Researcher: This site on a fungal phosphotyrosine protein phosphatase I domain-containing protein is mostly loops, with acidic, basic and nonpolar side chains close together. A nanobody must complement that mixture while displacing water from it.

The target: MTDSNNISVLFVCLGNICRSTMAEGVFRSLAKSNPRIGEVDSAGTGAYHTLDPPDYRTMATLRKHSITDYDHGARQVRGEDFHNFDYIFAMDHYNLRDLQRLQNKVNNKGPKSKANLMLFGEFGGKKQAEEVGDPYYGADNGFEVVFEQVSRFSRNFLDEVVNKKQ

The starting nanobody: EVQLQASGGGFVQPGGSLRLSCAASGSLSGVFAIGWFRQAPGKEREFVSAIIISRPDLSYYADSVKGRFTISRDNSKNTVYLQMNSLRAEDTATYYCAPRDYGSSSGEFDYWGQGTQVTVSS

Predicted starting complex, target first:
């Protein structure tokens, strides 16, 4: 099967070291052999951690779950992301609000964004969309909570959107 | 502990090109990134470019050099290169390469070696 329209996905949180890197690492692992997935990346709404590696706790959690081939340098979301990605997934409502503001600026300055902007937790399998809370200042088990959430959301997105014909 | 040696500087006319090398002695194990920085006399040291060691497809550039400079890595020689094209007088500086370890403080590149002088002049 030749598929000429690959789906590109961007994961976004505040700092691009904890939640969005966890989501990217998990999603890349699950989509590794999926021919319908194009570019996968992550970014932050803030620039606090530009060029930082993922938080060591994110990397430790990924390694604990046998994801050992992921790395990333933190970066801020750019206007061009709204033209390069089919889906931009916010981790929480603060991320979503900031991204909506940026998407509106992009749309007002030129061609309309192609990106479907939403909470990643829309794919939680429940009526209410889930937020992925920031584990940065919390106990280490918060990173396992993030891992469970983003794994579930990734599987549901792949099943419901990517692998289905409709 | 990795030691980095920058080289390849010189005199070049505006519009010319140079290729800088950052050769690592020892293992890059534990090194997250290698960055290039520059400092002109009387100015603050500024970021130029960086490459992620485990993901050399991930490279970063200061706006002032984007489109003109390219960072790359040669795995076989344990060396990072900075190809500098379309050089301008304002690129004149001492250029340094520095490692960033996974455990380093946010936003900081570690240990600085000797720099290599790039002079762009007619």
């Amino acid at each position: 099967m030749t598929d000429s329209n690959n789906i590109s996905v961007l994961f976004v949180c505040l700092g691009n070291i904890c939640r969005s890197t966890m989501a990217e690492g998990v999603f890349r692992s699950l989509a590794k052999s999926n021919p319908r997935i194009g570019e996968v990346d992550s970014a932050g709404t803030g620039a606090y951690h530009t060029l930082d590696p993922p938080d060591y706790r994110t990397m430790a959690t990924l390694r604990k779950h046998s994801i050992t081939d992921y790395d990333h340098g933190a970066r801020q979301v750019r206007g061009e992301d709204f033209h390069n990605f089919d889906y931009i997934f916010a981790m929480d409502h603060y991320n979503l609000r900031d991204l909506q503001r940026l998407q509106n600026k992009v749309n007002n300055k030129g061609p309309k964004s192609k990106a479907n902007l939403m909470l990643f937790g829309e794919f939680g399998g429940k009526k209410q969309a889930e937020e992925v809370g920031d584990p940065y200042y919390g106990a280490d088990n918060g990173f396992e909570v993030v891992f469970e959430q983003v794994s579930r959301f990734s599987r549901n997105f792949l099943d419901e959107v990517v692998n289905k014909k409709q | 502990e990795v030691q980095l040696q920058a080289s390849g500087g010189g005199f070049v006319q505006p519009g010319g090109s140079l290729r800088l090398s950052c050769a690592a002695s020892g293992s890059l194990s534990g090194v997250f990134a290698i960055g290039w920085f520059r400092q002109a006399p009387g100015k603050e040291r500024e970021f130029v470019s960086a490459i992620i060691i485990s993901r050399p497809d991930l490279s970063y550039y200061a706006d002032s050099v984007k489109g003109r400079f390219t960072i790359s890595r040669d795995n076989s020689k344990n060396t990072v290169y900075l190809q500098m094209n379309s050089l301008r007088a304002e690129d004149t500086a001492t250029y340094y390469c520095a490692p960033r370890d996974y455990g380093s403080s946010s936003g900081e590149f570690d240990y600085w070696g000797q720099g290599t002088q790039v002079t762009v002049s007619s």

Modeller: The structures and binding outcomes here are computational estimates, and none has been measured. Numbering runs sequentially along each chain, without an antibody scheme.

Researcher: The first mutant has R100K, Y102R and S106R in the binder's CDR3. R100 contacts target L51 and D52, Y102 contacts P53 and D71, and S106 hydrogen-bonds to H49 and D52. Is this expected to enhance or reduce affinity?

Modeller: It is expected to enhance it, and becomes the parent for subsequent edits. K100 keeps the D52 salt bridge, R102 forms one with D71, and R106 has no stable partner. The new charge pair plausibly helps, though no edit is isolated.

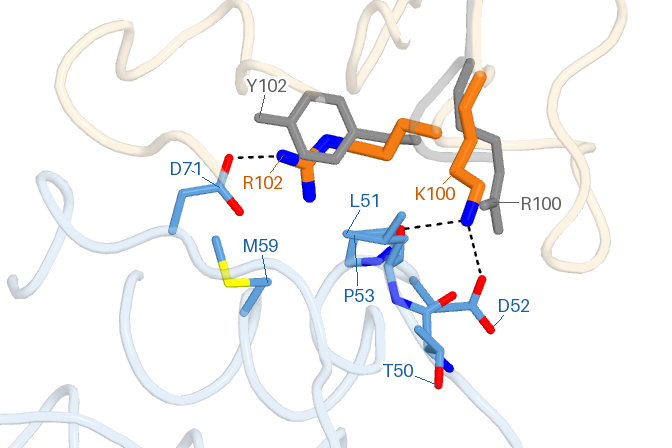
R100K and Y102R near target L51, D52, P53 and D71, with old side chains gray, new ones orange and target residues blue. Only one of the repeated predictions is pictured each time, with dashes for its possible hydrogen bonds; the discussion ignores those that don't recur across predictions.

Researcher: In CDR2, L58 only grazes target D71 and H72. Is L58R a predicted gain-of-affinity substitution?

Modeller: Yes, predicted affinity improves, making this the parent. R58 pairs with target D41 and lies against R75 despite their like charges. Binder R55 gains a salt bridge to E24, while binder K66 loses one to E80. Better pairing around CDR2 probably outweighs the costs.

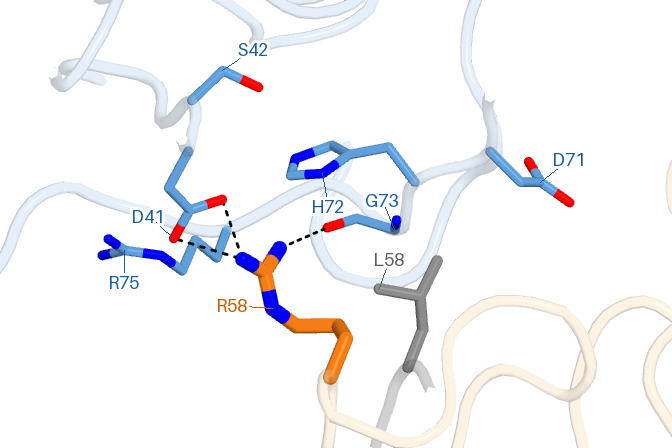
L58R near target D41, H72 and R75.

Researcher: F32 in CDR1 rests against target D52, P53 and H72, R102 contacts P53 and D71, and G107 skims T50 and D52. Can I order F32V, R102Y and G107R together without expecting to lose binding?

Modeller: No, predicted binding drops sharply. No reliable complex emerges, so the cause is uncertain. A smaller side chain at 32, a lost salt bridge or crowding at 107 could each contribute.

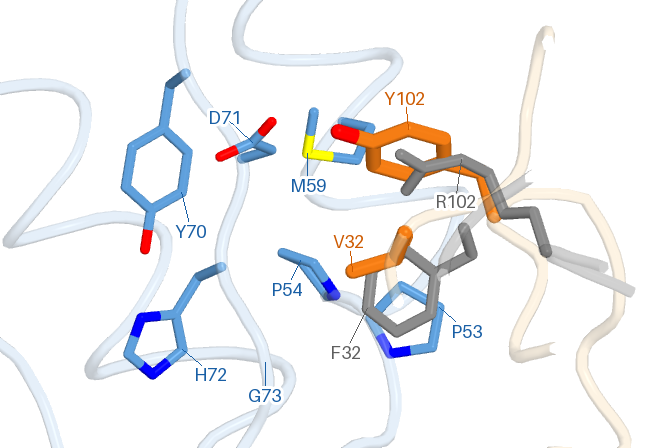
R102Y and F32V near target P53, D71 and H72.

Researcher: I52 in CDR2 sits against target G73. Any binding benefit from I52K?

Modeller: None, it is a large predicted liability, with no convincing placement on the target. A close nonpolar contact probably cannot repay the cost of stripping water from lysine's charge.

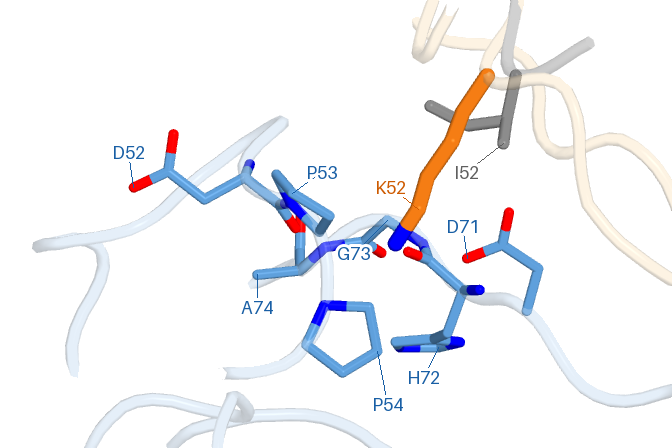
I52K overlaid on the parent's pose, near target H72 and G73.

Researcher: In the parent, R58 contacts target D41 and R75, and R106 now leans on Y48, H49 and D52. Is reverting both, R58L and R106S, expected to enhance or reduce affinity?

Modeller: Expected to reduce it. L58 touches H72 and S106 hydrogen-bonds to D52, but binder R55 loses its salt bridges to E24 and D41. That fits the earlier benefit of L58R, although position 106 may contribute.

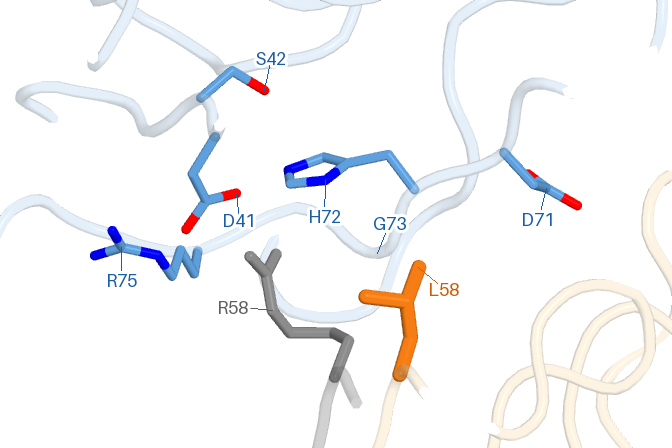
R58L near target D41, H72 and R75.

Researcher: K100 and R102 form salt bridges with target D52 and D71, respectively. Do K100N and R102L together give a gain of affinity?

Modeller: No, they greatly reduce predicted affinity and leave the binding arrangement unresolved. Neutral side chains cannot maintain either charge pair, a likely explanation, though their separate costs are unknown.

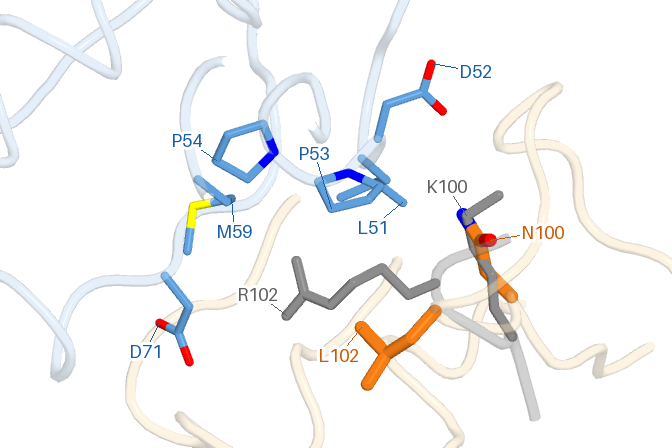
R102L and K100N near target D52, P53 and D71.

Researcher: R55 in CDR2 contacts target E24, D41, D71 and H72, R58 also pairs with D41, and F109 in CDR3 touches L51. Can I order R55E, R58K and F109S together and expect to keep binding?

Modeller: No, modelled binding falls steeply, without a dependable structure. Glutamate would plausibly repel the target's acids, but lysine's shorter reach and the lost ring beside L51 could also matter.

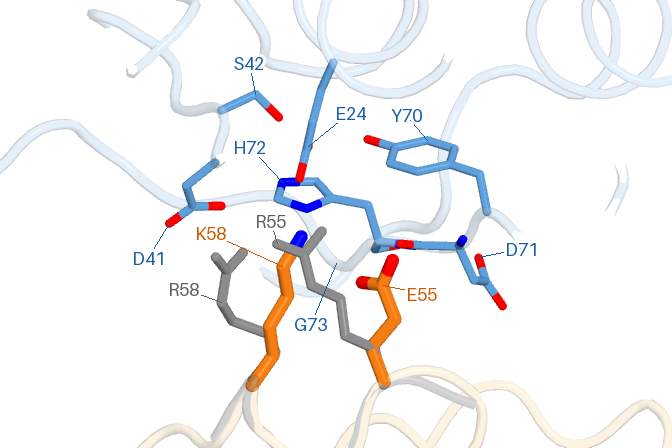
R55E and R58K overlaid on the parent's pose, near target E24, D41 and D71.

Researcher: Any binding benefit from F32D alone, replacing the ring against target D52, P53 and H72?

Modeller: None, the prediction is far worse and gives no trustworthy contacts. Aspartate removes a broad packing surface and would put negative charge beside D52, and either could be responsible.

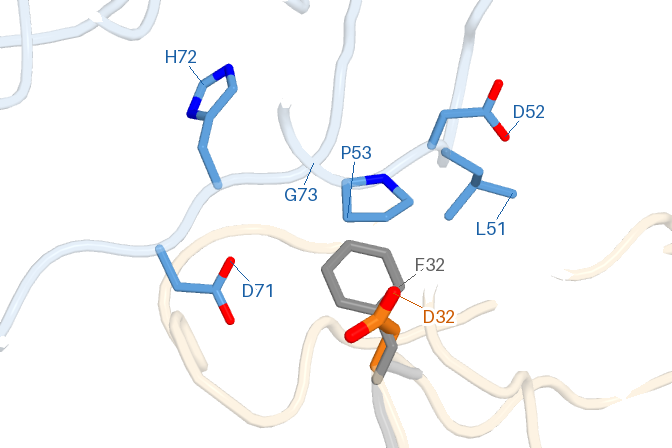
F32D overlaid on the parent's pose, near target D52, P53 and H72.

Researcher: R55 bridges to target E24 and D41 but also sits near the positive R28. Is R55H expected to be affinity-enhancing or affinity-reducing?

Modeller: Expected to be neither, so the parent stays. H55 hydrogen-bonds to target D69 and rests against Y70 and D71, while binder R58 picks up E24. This rearrangement apparently compensates, suggesting arginine is not essential at 55.

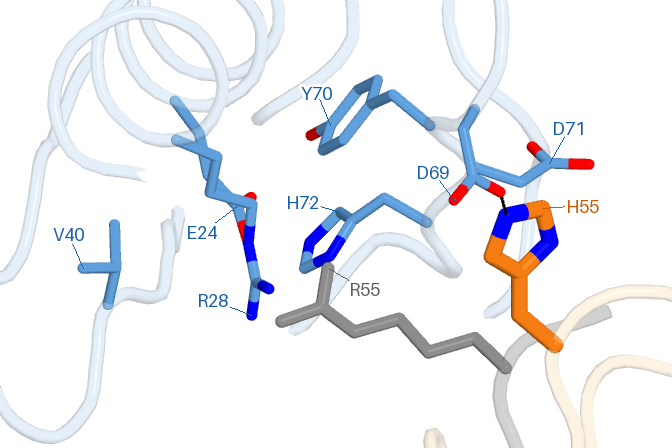
R55H near target E24, R28, D69 and D71.

Researcher: I52 touches target G73, S54 in CDR2 hydrogen-bonds to D71, and K100 pairs with D52. Is I52N with S54K and K100H a gain-of-affinity combination?

Modeller: No, computed affinity is much lower, and no clear binding mode remains. Mostly neutral histidine would be a poor partner for D52, while the other edits may disturb CDR2's fit. Their effects cannot be separated.

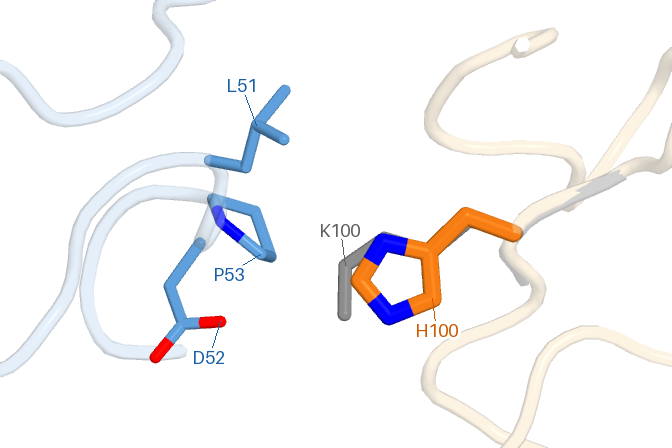
K100H overlaid on the parent's pose, near target L51, D52 and P53.

Researcher: F32 and R102 both touch target P53, while S54 and R102 engage D71. Can I order F32N, S54R and R102D together without expecting weaker binding?

Modeller: No, expect a large loss. The nanobody has no reliable position, but aspartate at 102 would plausibly repel D71. Any attraction from R54 seems insufficient, and its bulk or the missing ring at 32 may add trouble.

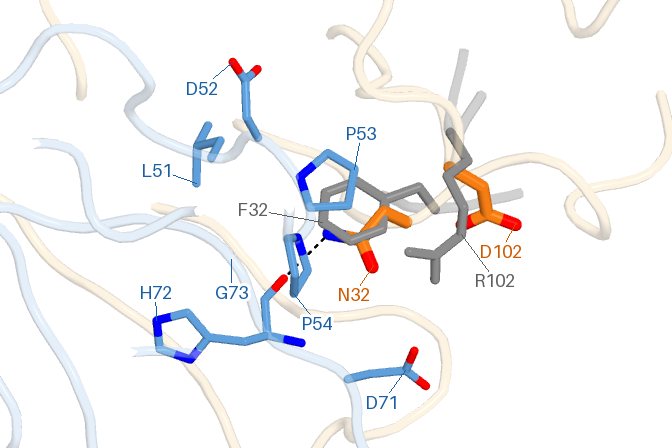
F32N and R102D near target D52, P53 and D71.

Researcher: K100 pairs with target D52, while its CDR3 neighbor D101 has no lasting target contact. Any binding benefit from K100R with D101G?

Modeller: Yes, a predicted benefit, and this becomes the parent. R100 keeps the salt bridge, lies against D52 and hydrogen-bonds to L51's backbone, while binder R58 gains contact with G73. G101 has no stable partner. Arginine's broader tip may fit better, or glycine may help by removing negative charge and freeing the loop.

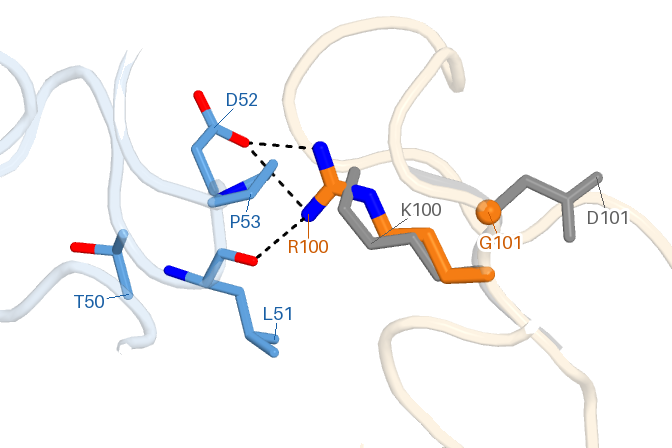
K100R and D101G near target L51 and D52.

Researcher: Now I52 touches target G73, S54 touches D71, and R100 holds L51 and D52. Are I52T, S54D and R100K together expected to enhance or reduce affinity?

Modeller: Expected to reduce it greatly, leaving no credible complex. Earlier parents tolerate lysine at 100, so suspicion falls more on placing an acid beside D71 or trimming the contact with G73.

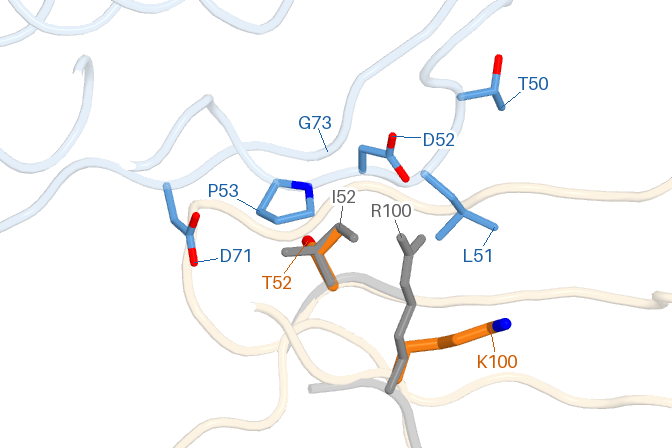
R100K and I52T overlaid on the parent's pose, near target L51, D52 and G73.

Researcher: F32 covers target D52, P53 and H72, S54 meets D71, and R55 bridges to E24 and D41. Do F32L, S54N and R55F together give a gain of affinity?

Modeller: No, predicted affinity falls heavily, and the contacts are uncertain. Phenylalanine at 55 lacks the side-chain hydrogen bonding that arginine and histidine share, and leucine may cover less surface at 32. Neither explanation excludes a cost from S54N.

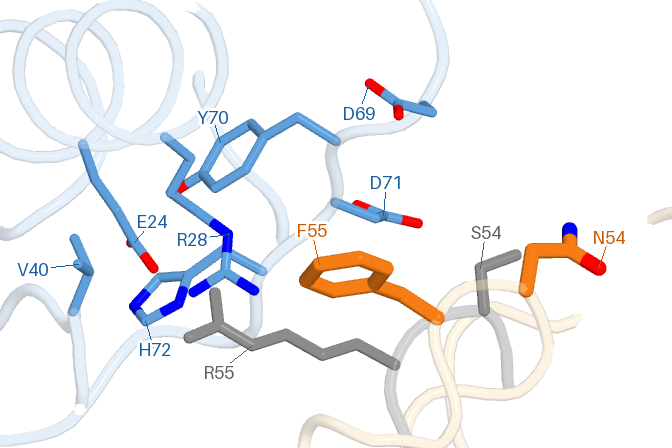
R55F and S54N near target E24, D71 and H72.

Researcher: D57 in CDR2 only brushes target R28. Can I order D57P and expect binding to hold?

Modeller: No, binding is predicted to drop substantially. P57 makes no steady contact, and binder R55 loses its E24 and D41 salt bridges, although R58 gains E24. Proline's restricted backbone may reshape the loop, so even a peripheral residue can matter.

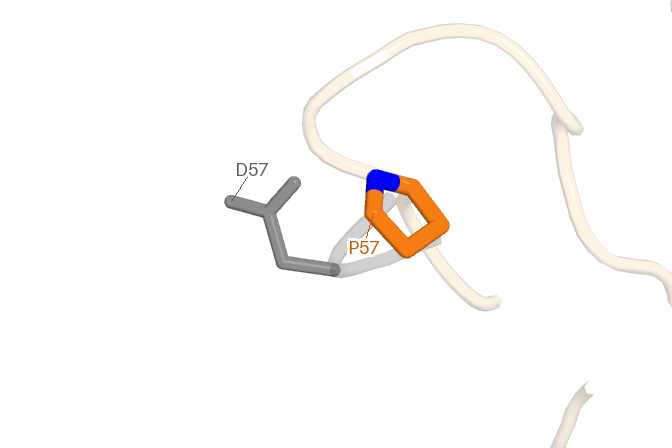
D57P, with the parent overlaid on the mutant's pose.

Researcher: Which design comes out best overall?

Modeller: The one carrying L58R, D101G, Y102R and S106R, with position 100 back at arginine. Its predicted binding is far better than the start's, with moderate confidence in the interface.

Its sequence: EVQLQASGGGFVQPGGSLRLSCAASGSLSGVFAIGWFRQAPGKEREFVSAIIISRPDRSYYADSVKGRFTISRDNSKNTVYLQMNSLRAEDTATYYCAPRGRGSSRGEFDYWGQGTQVTVSS

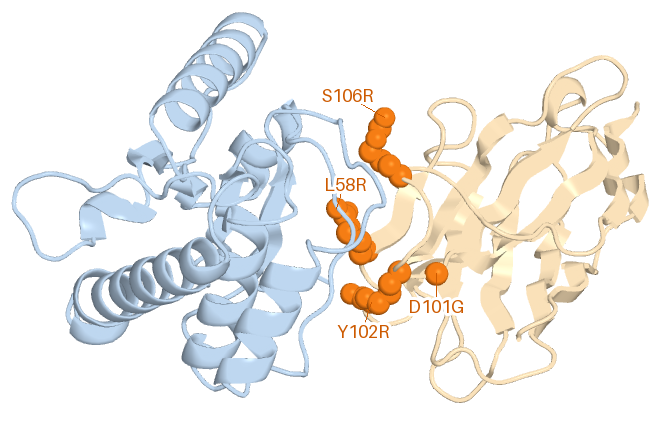
The final complex, with the target pale blue, the binder pale orange and side chains that differ from the start as orange spheres.

Researcher: What does this target want from a binder?

Modeller: The predictions favor positive side chains placed at the target's acids: arginine or lysine at binder 100 for D52, and arginine at 102 for D71. Arginine at 55 reaches E24 and D41, though histidine does about as well through other contacts. Arginine is favored over leucine at 58, even though its D41 salt bridge is absent from the final model. G101 and R106 are retained without individual evidence of benefit.

Around those charges, the predictions favor an aromatic ring at binder 32 against target P53 and H72, and a nonpolar side chain at 52 against G73. Binder F47, A50, Y60 and F109 surround target L51, with Y60 also hydrogen-bonding to the G73 and A74 backbone, though none is varied alone.

They disfavor aspartate at binder 32, proline at 57 and lysine at 52, so positive charge needs the right location. Acids at 54, 55 or 102 also look risky, and small serine looks safest at 54, but that evidence comes only from combined edits.